Researcher: The target is a polyhydroxyalkanoic acid system protein from Planctomycetia, with this sequence: MPKVSVHVAHDKQPDDALAIVQPALEKTVRDFQGRDLEVDWQDTRGTFSFKSMAFTIKGHVAIQDEAVVVDIDLPFAAMMFKEKAEKALKKNISRAFEQA

The starting design is an 84-residue minibinder: SLEEFFKKAIANFITSVYKELKNEGIKVSESIEEILYYFKNGEYEKLKKALKKILKQAKKKGAPEEIIEMLEELIDIAKELIKQ

Modelled complex:
């Protein structure tokens, strides 16, 4: 099963990093015409899911001391979106931390 | 467009599933042409029904678990297309 894994460095406190990452994730979901985004945070780790077209996309976000790590499980049929997803996610998260 | 990309992704995935079935020597009752026709013409209930039949045949013929997972993914896609 194809996976997307993105690491973005940050220098924020955990709560501040979480507040920055949430909108960046929401923007990435919108970039892929996503709907029904659900995020369940437990401290600094979150699980999320959304739907895009006929795909159900699930993933995990972890706010570490010096980096944000996002992992997405792509359906087999969505493998051709892997590079697009990696680029969009990295761009949106990086920009969010730069503008904070 | 993203929708065109989406449709191409599904058509390619259908083709890949049939290649894997052929590689394993597993013959199924619906042809790739029938499945692609249902998908391309929005016959999503027929698509779902045919895929479920193919899944049952593949399981009976001892298809590898990966092929079973691919067929289950296709069935899930068909279910979502029906909801739209």
């Amino acid at each position: 099963m194809p996976k997307v894994s993105v690491h973005v460095a940050h220098d924020k406190q955990p709560d501040d990093a979480l507040a920055i990452v949430q909108p960046a994730l929401e923007k990435t979901v919108r970039d892929f015409q996503g709907r029904d985004l659900e995020v369940d945070w437990q401290d600094t780790r979150g699980t999320f899911s959304f739907k895009s077209m006929a795909f159900t996309i699930k993933g995990h976000v972890a706010i570490q001391d010096e980096a944000v790590v996002v992992d997405i499980d792509l359906p087999f049929a969505a493998m051709m979106f892997k590079e697009k997803a990696e680029k969009a996610l990295k761009k949106n998260i990086s920009r969010a931390f730069e503008q904070a | 467009s993203l929708e065109e990309f989406f449709k191409k992704a599904i058509a390619n995935f259908i083709t890949s599933v049939y290649k894997e079935l052929k590689n394993e020597g597993i013959k199924v009752s619906e042809s790739i042409e029938e499945i692609l026709y249902y998908f391309k013409n929005g016959e999503y209930e027929k698509l779902k029904k045919a895929l479920k039949k193919i899944l049952k045949q593949a399981k009976k013929k001892g298809a590898p678990e990966e092929i079973i997972e691919m067929l289950e993914e296709l069935i899930d896609i068909a279910k979502e297309l029906i909801k739209q």

How does it sit?

Modeller: The binder's helix 1 lies against a largely hydrophobic patch that includes the target's M53, F55, F76, M80 and F81. Helix 4 reaches the target's loops around A54 and F76, and the nearby R35 and K51. All structures and outcomes here are computed rather than measured, with each effect inferred by comparing predicted interfaces. Each mutation is made in the binder and judged against the parent, the best design so far.

Researcher: Take E to Y at position 66, where the helix 4 glutamate only grazes the target's F76. Would you expect a looser hold?

Modeller: No, the predicted hold is about the same. Y66 finds no lasting contact, so the parent stays.

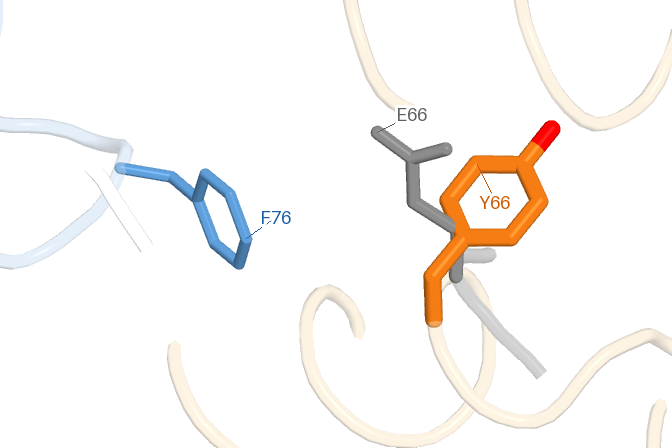
E to Y at position 66 near the target's F76, with the old side chain gray, the new one orange and target residues blue. Only one of the repeated predictions is pictured each time, with dashes for its possible hydrogen bonds; only those that persist from model to model count as bonds in the text.

Researcher: K8, on helix 1, rests against the target's M80. Is K to M at position 8 worth pursuing?

Modeller: Not for predicted binding, which hardly moves. M8 doesn't settle on the target, and the binder's F5 loses touch with K84. The parent stays.

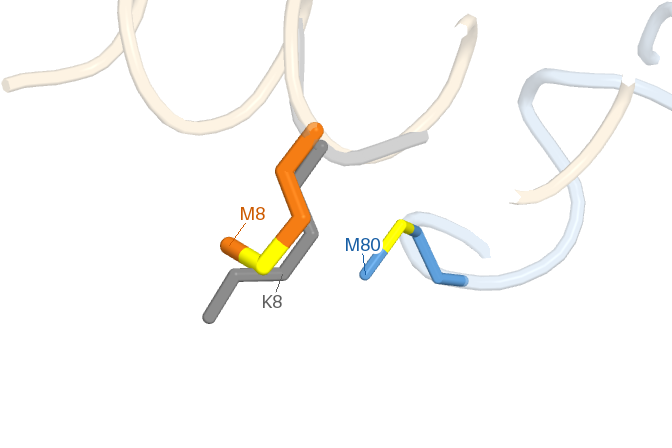
K to M at position 8, with the target's M80.

Researcher: I10, also on helix 1, packs against the target's F55. Does I to V at position 10 outperform the parent?

Modeller: It does in the prediction, and becomes the new parent. V10 still meets F55, and the binder's E80 now packs against the target's K51. The shorter side chain may let the surfaces settle together more easily.

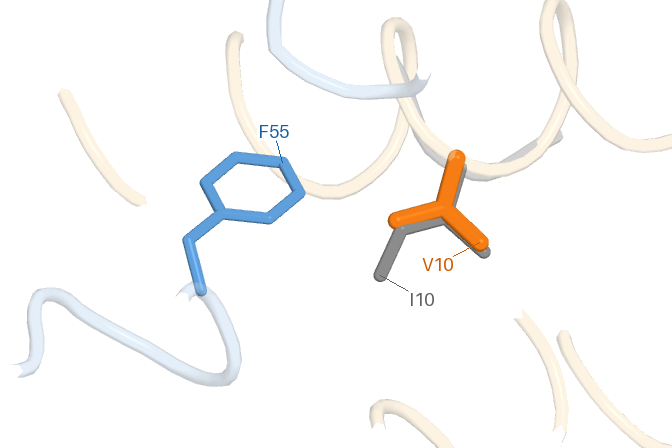
I to V at position 10, with the target's F55.

Researcher: On this parent, K8 still touches the target's M80. Is binding better after K to M at position 8, or not?

Modeller: Not better; it's predicted to be about the same, so K8 stays. This time M8 does reach M80, while the target's M53 trades contact with the binder's L2 for E3. Either long side chain seems adequate here.

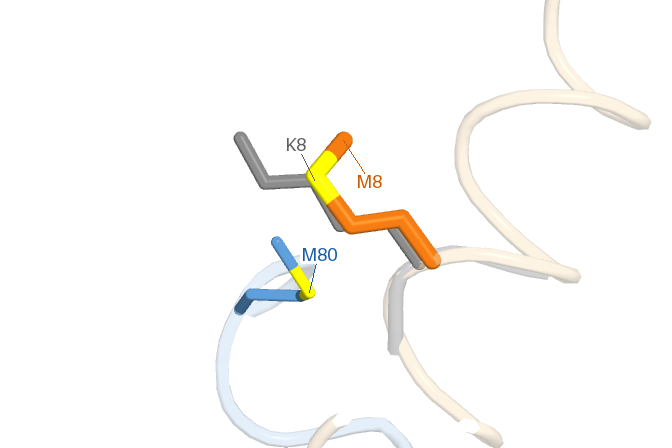
K to M at position 8 in the V10 design, with the target's M80.

Researcher: L2, at the start of helix 1, nestles among the target's F32, Q33, M53 and F81. Would L to K at position 2 loosen the hold?

Modeller: Yes, the predicted hold loosens, and L2 stays. K2 keeps only Q33. The binder's E66 picks up F76, but its F5 loses F81 and its K8 loses M80. A charged side chain probably suits this oily corner poorly.

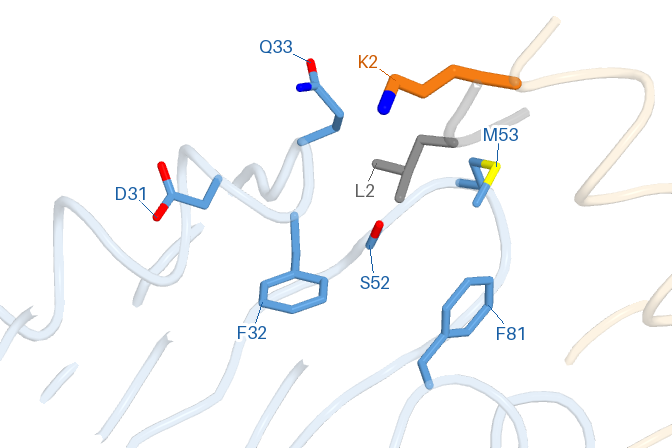
L to K at position 2, with the target's F32, Q33, M53 and F81.

Researcher: E73, on helix 4, packs against the target's P75 and F76 and hydrogen-bonds to the backbone of F76 and A77. Is E to R at position 73 worth pursuing?

Modeller: No, it's predicted to bind far worse, and is dropped. The design has no reliable placement on the target. Glutamate can accept hydrogen bonds from the loop's backbone NH groups, a job arginine's side chain cannot take over.

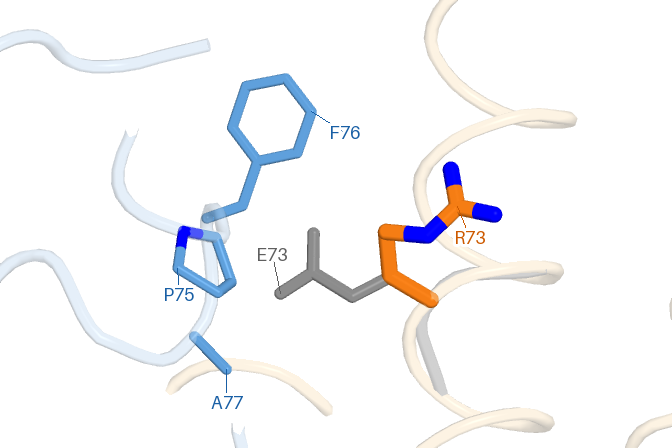
E to R at position 73, laid onto the parent's pose, with the target's P75, F76 and A77.

Researcher: F5, on helix 1, contacts the target's M80 and F81. Does F to L at position 5 beat the parent?

Modeller: Yes, it's predicted to bind better and takes over as parent. L5 keeps F81 but not M80; the binder's K8 also loses M80, while its E3 gains M53. Leucine may fit more comfortably than a ring, though the contacts don't explain the gain.

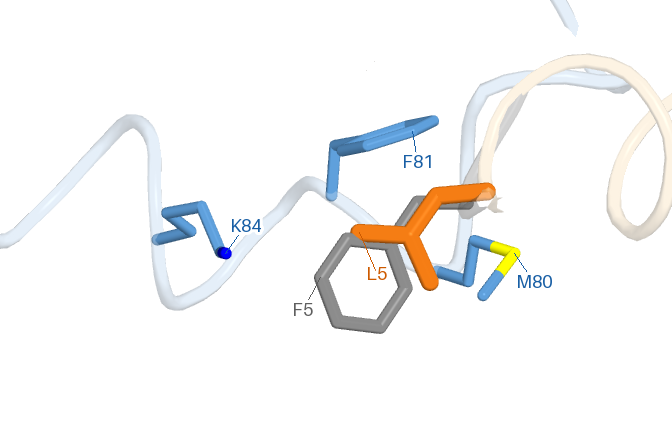
F to L at position 5, with the target's M80, F81 and K84.

Researcher: The binder's E80, on helix 4, forms salt bridges with the target's R35 and K51 and packs against K51 and A54. Is binding better after E to S at position 80?

Modeller: No, it's predicted to be worse, so E80 stays. S80 touches A54 and hydrogen-bonds to its backbone, but the salt bridges go, and the binder's V10 loses F55. Either loss could contribute; this design can't separate them.

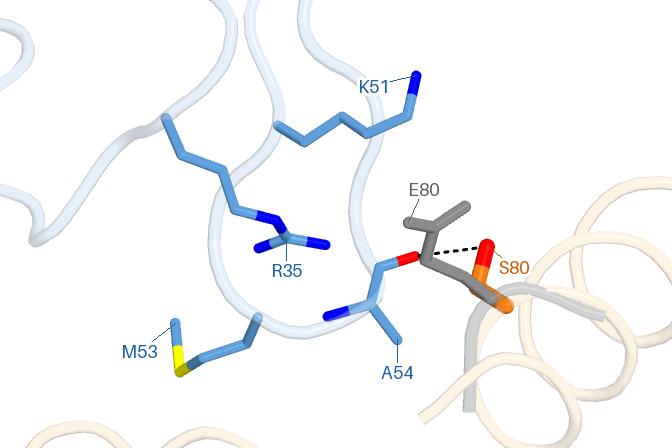
E to S at position 80, with the target's R35, K51 and A54.

Researcher: F6, on helix 1, lies across the target's M53, A54 and F55. Would you expect F to I at position 6 to weaken the hold?

Modeller: Yes, the predicted hold is far weaker, and F6 stays. No trustworthy binding arrangement emerges. Isoleucine is hydrophobic too, so what's missing is probably the ring's reach and broad, flat face.

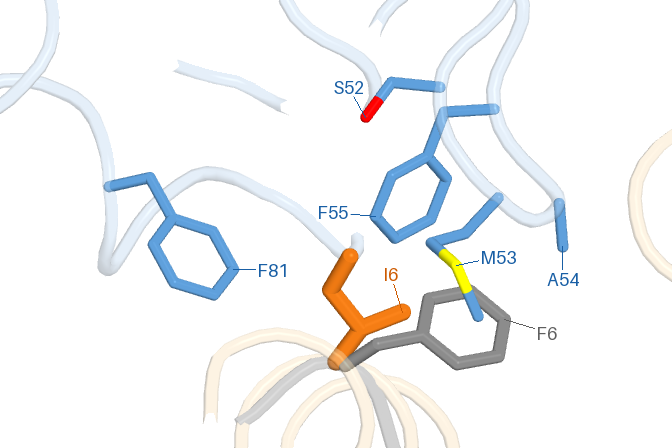
F to I at position 6, with the target's M53, A54, F55 and F81.

Researcher: A9, on helix 1, touches the target's M80. Is A to S at position 9 worth pursuing?

Modeller: Yes, predicted binding improves, making this the parent. S9 hydrogen-bonds to the backbone of A77 and M80 and packs against M80 and F81. The binder's L5 and K8 regain M80 and its F6 reaches F81, although E3 loses M53 and M70 loses F76. A small hydroxyl apparently satisfies backbone groups without crowding the hydrophobic residues around it.

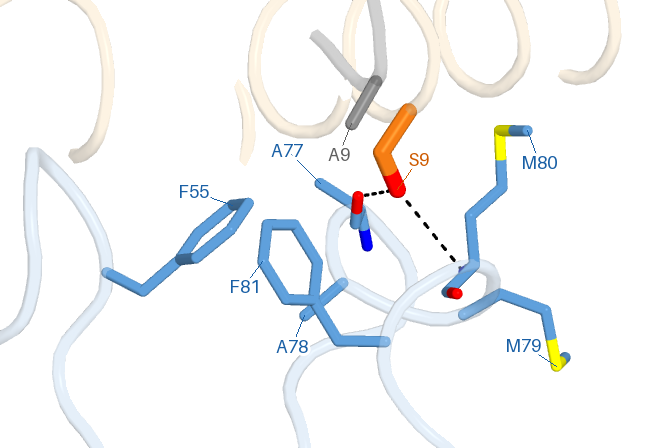
A to S at position 9, with the target's A77, M80 and F81.

Researcher: E73 still holds the target's P75 to A77 stretch through packing and backbone hydrogen bonds. Does E to P at position 73 outperform the parent?

Modeller: No, its predicted binding falls far below, and it's set aside. P73 makes no stable contact. Proline may distort helix 4, but like arginine it also lacks the carboxylate, which points to those hydrogen bonds as the shared loss.

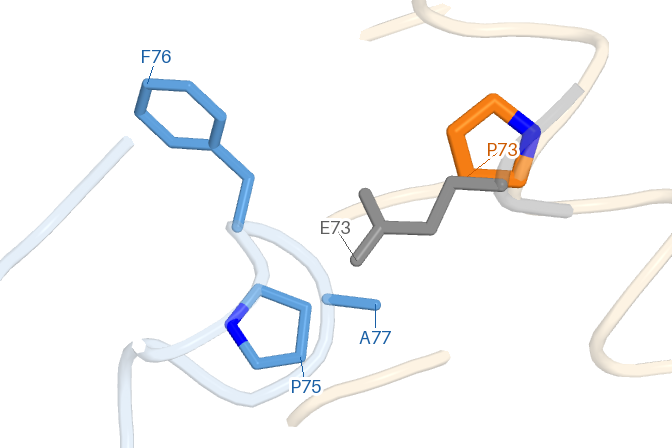
E to P at position 73, with the target's P75, F76 and A77.

Researcher: E3, on helix 1, has no consistent target contact in this parent. Is binding better after E to R at position 3, or not?

Modeller: It's predicted to be much the same, so E3 stays. R3 doesn't engage either, which probably explains why reversing the charge matters little.

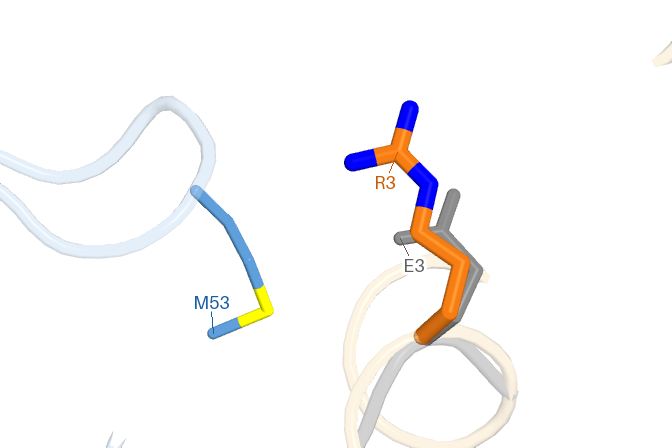
E to R at position 3, near the target's M53.

Researcher: I67, on helix 4, makes no lasting contact with the target. Would I to V at position 67 loosen the hold?

Modeller: No, the modelled hold is essentially unchanged. V67 is also clear of the interface, and the parent stands.

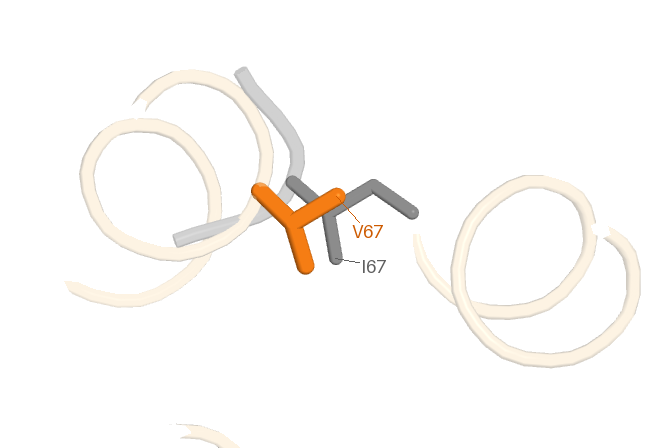
I to V at position 67, with no target residue close enough to draw.

Researcher: The binder's E80 still pairs with the target's R35 and K51 and touches A54. Is E to A at position 80 worth pursuing?

Modeller: Not for binding, which is predicted to stay level, so E80 remains. A80 keeps only A54. The salt bridges therefore look dispensable, and losing them is unlikely to be the whole reason serine fared worse. Alanine favors a helix more than serine does, which may matter, though the parents also differ at position 9.

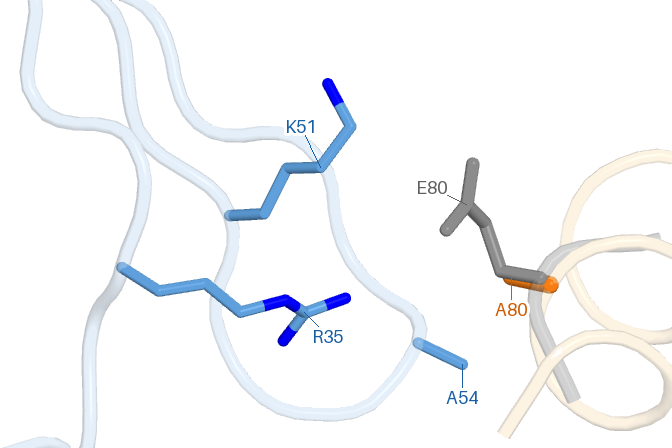
E to A at position 80, with the target's R35, K51 and A54.

Researcher: F13, on helix 1, packs against the target's F76 and A77. Does F to V at position 13 beat the parent?

Modeller: No, it's predicted to bind far worse, and F13 stays. V13 touches both residues, and the binder's M70 regains F76. But the binder's F6 and S9 lose F81, and S9 loses its hydrogen bond to M80. The large ring probably both covers F76 and keeps helix 1 seated.

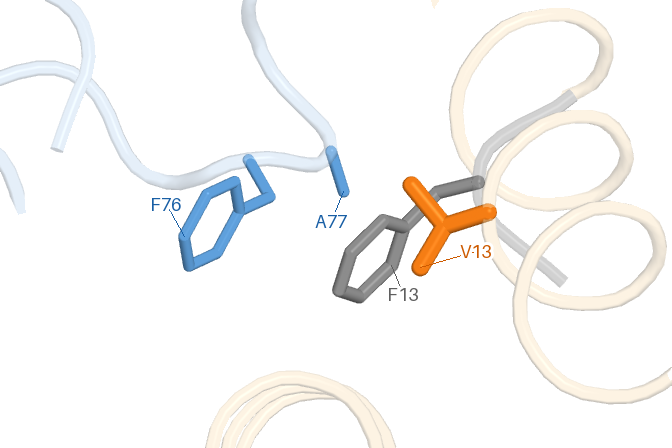
F to V at position 13, with the target's F76 and A77.

Researcher: E65, on helix 4, doesn't engage the target. Is binding better after E to K at position 65?

Modeller: No better and no worse in the prediction. K65 is likewise out of contact, so the parent stays.

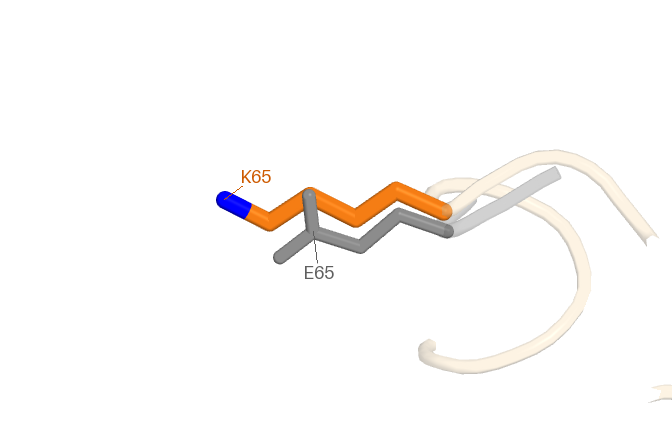
E to K at position 65, with no target residue near enough to show.

Researcher: Which design is best overall?

Modeller: The one carrying I to V at position 10, F to L at position 5 and A to S at position 9. It's predicted to bind far better than the start, with a confidently modelled interface.

Its sequence is: SLEELFKKSVANFITSVYKELKNEGIKVSESIEEILYYFKNGEYEKLKKALKKILKQAKKKGAPEEIIEMLEELIDIAKELIKQ

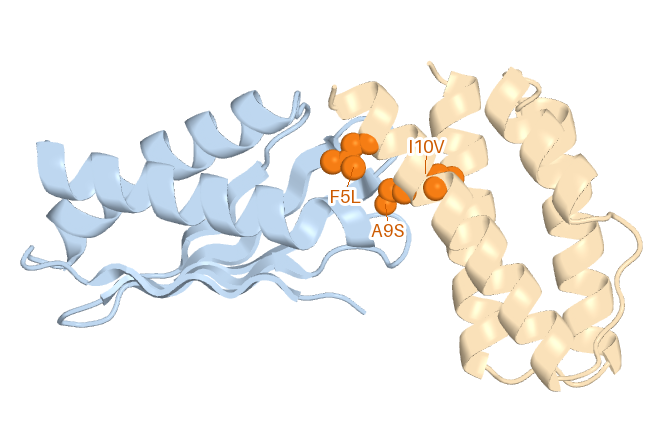
The final complex, with the target pale blue, the binder pale orange and the side chains that differ from the start as orange spheres.

Researcher: What does this target want from a binder?

Modeller: The predictions favor a hydrophobic face on helix 1: L2 against the target's F32, and the rings of F6 over M53 to F55 and F13 against F76. Among these, they prefer leucine to phenylalanine at position 5 and valine to isoleucine at 10. They also favor polar groups that meet the target's backbone, with S9 at A77 and M80, and E73 at F76 and A77.

Position 80 accepts glutamate or alanine, and the swaps at 3, 8, 65, 66 and 67 make little difference. On these predictions, avoid lysine at 2, serine at 80 and, above all, small branched residues at 6 or 13 and replacing the carboxylate at 73.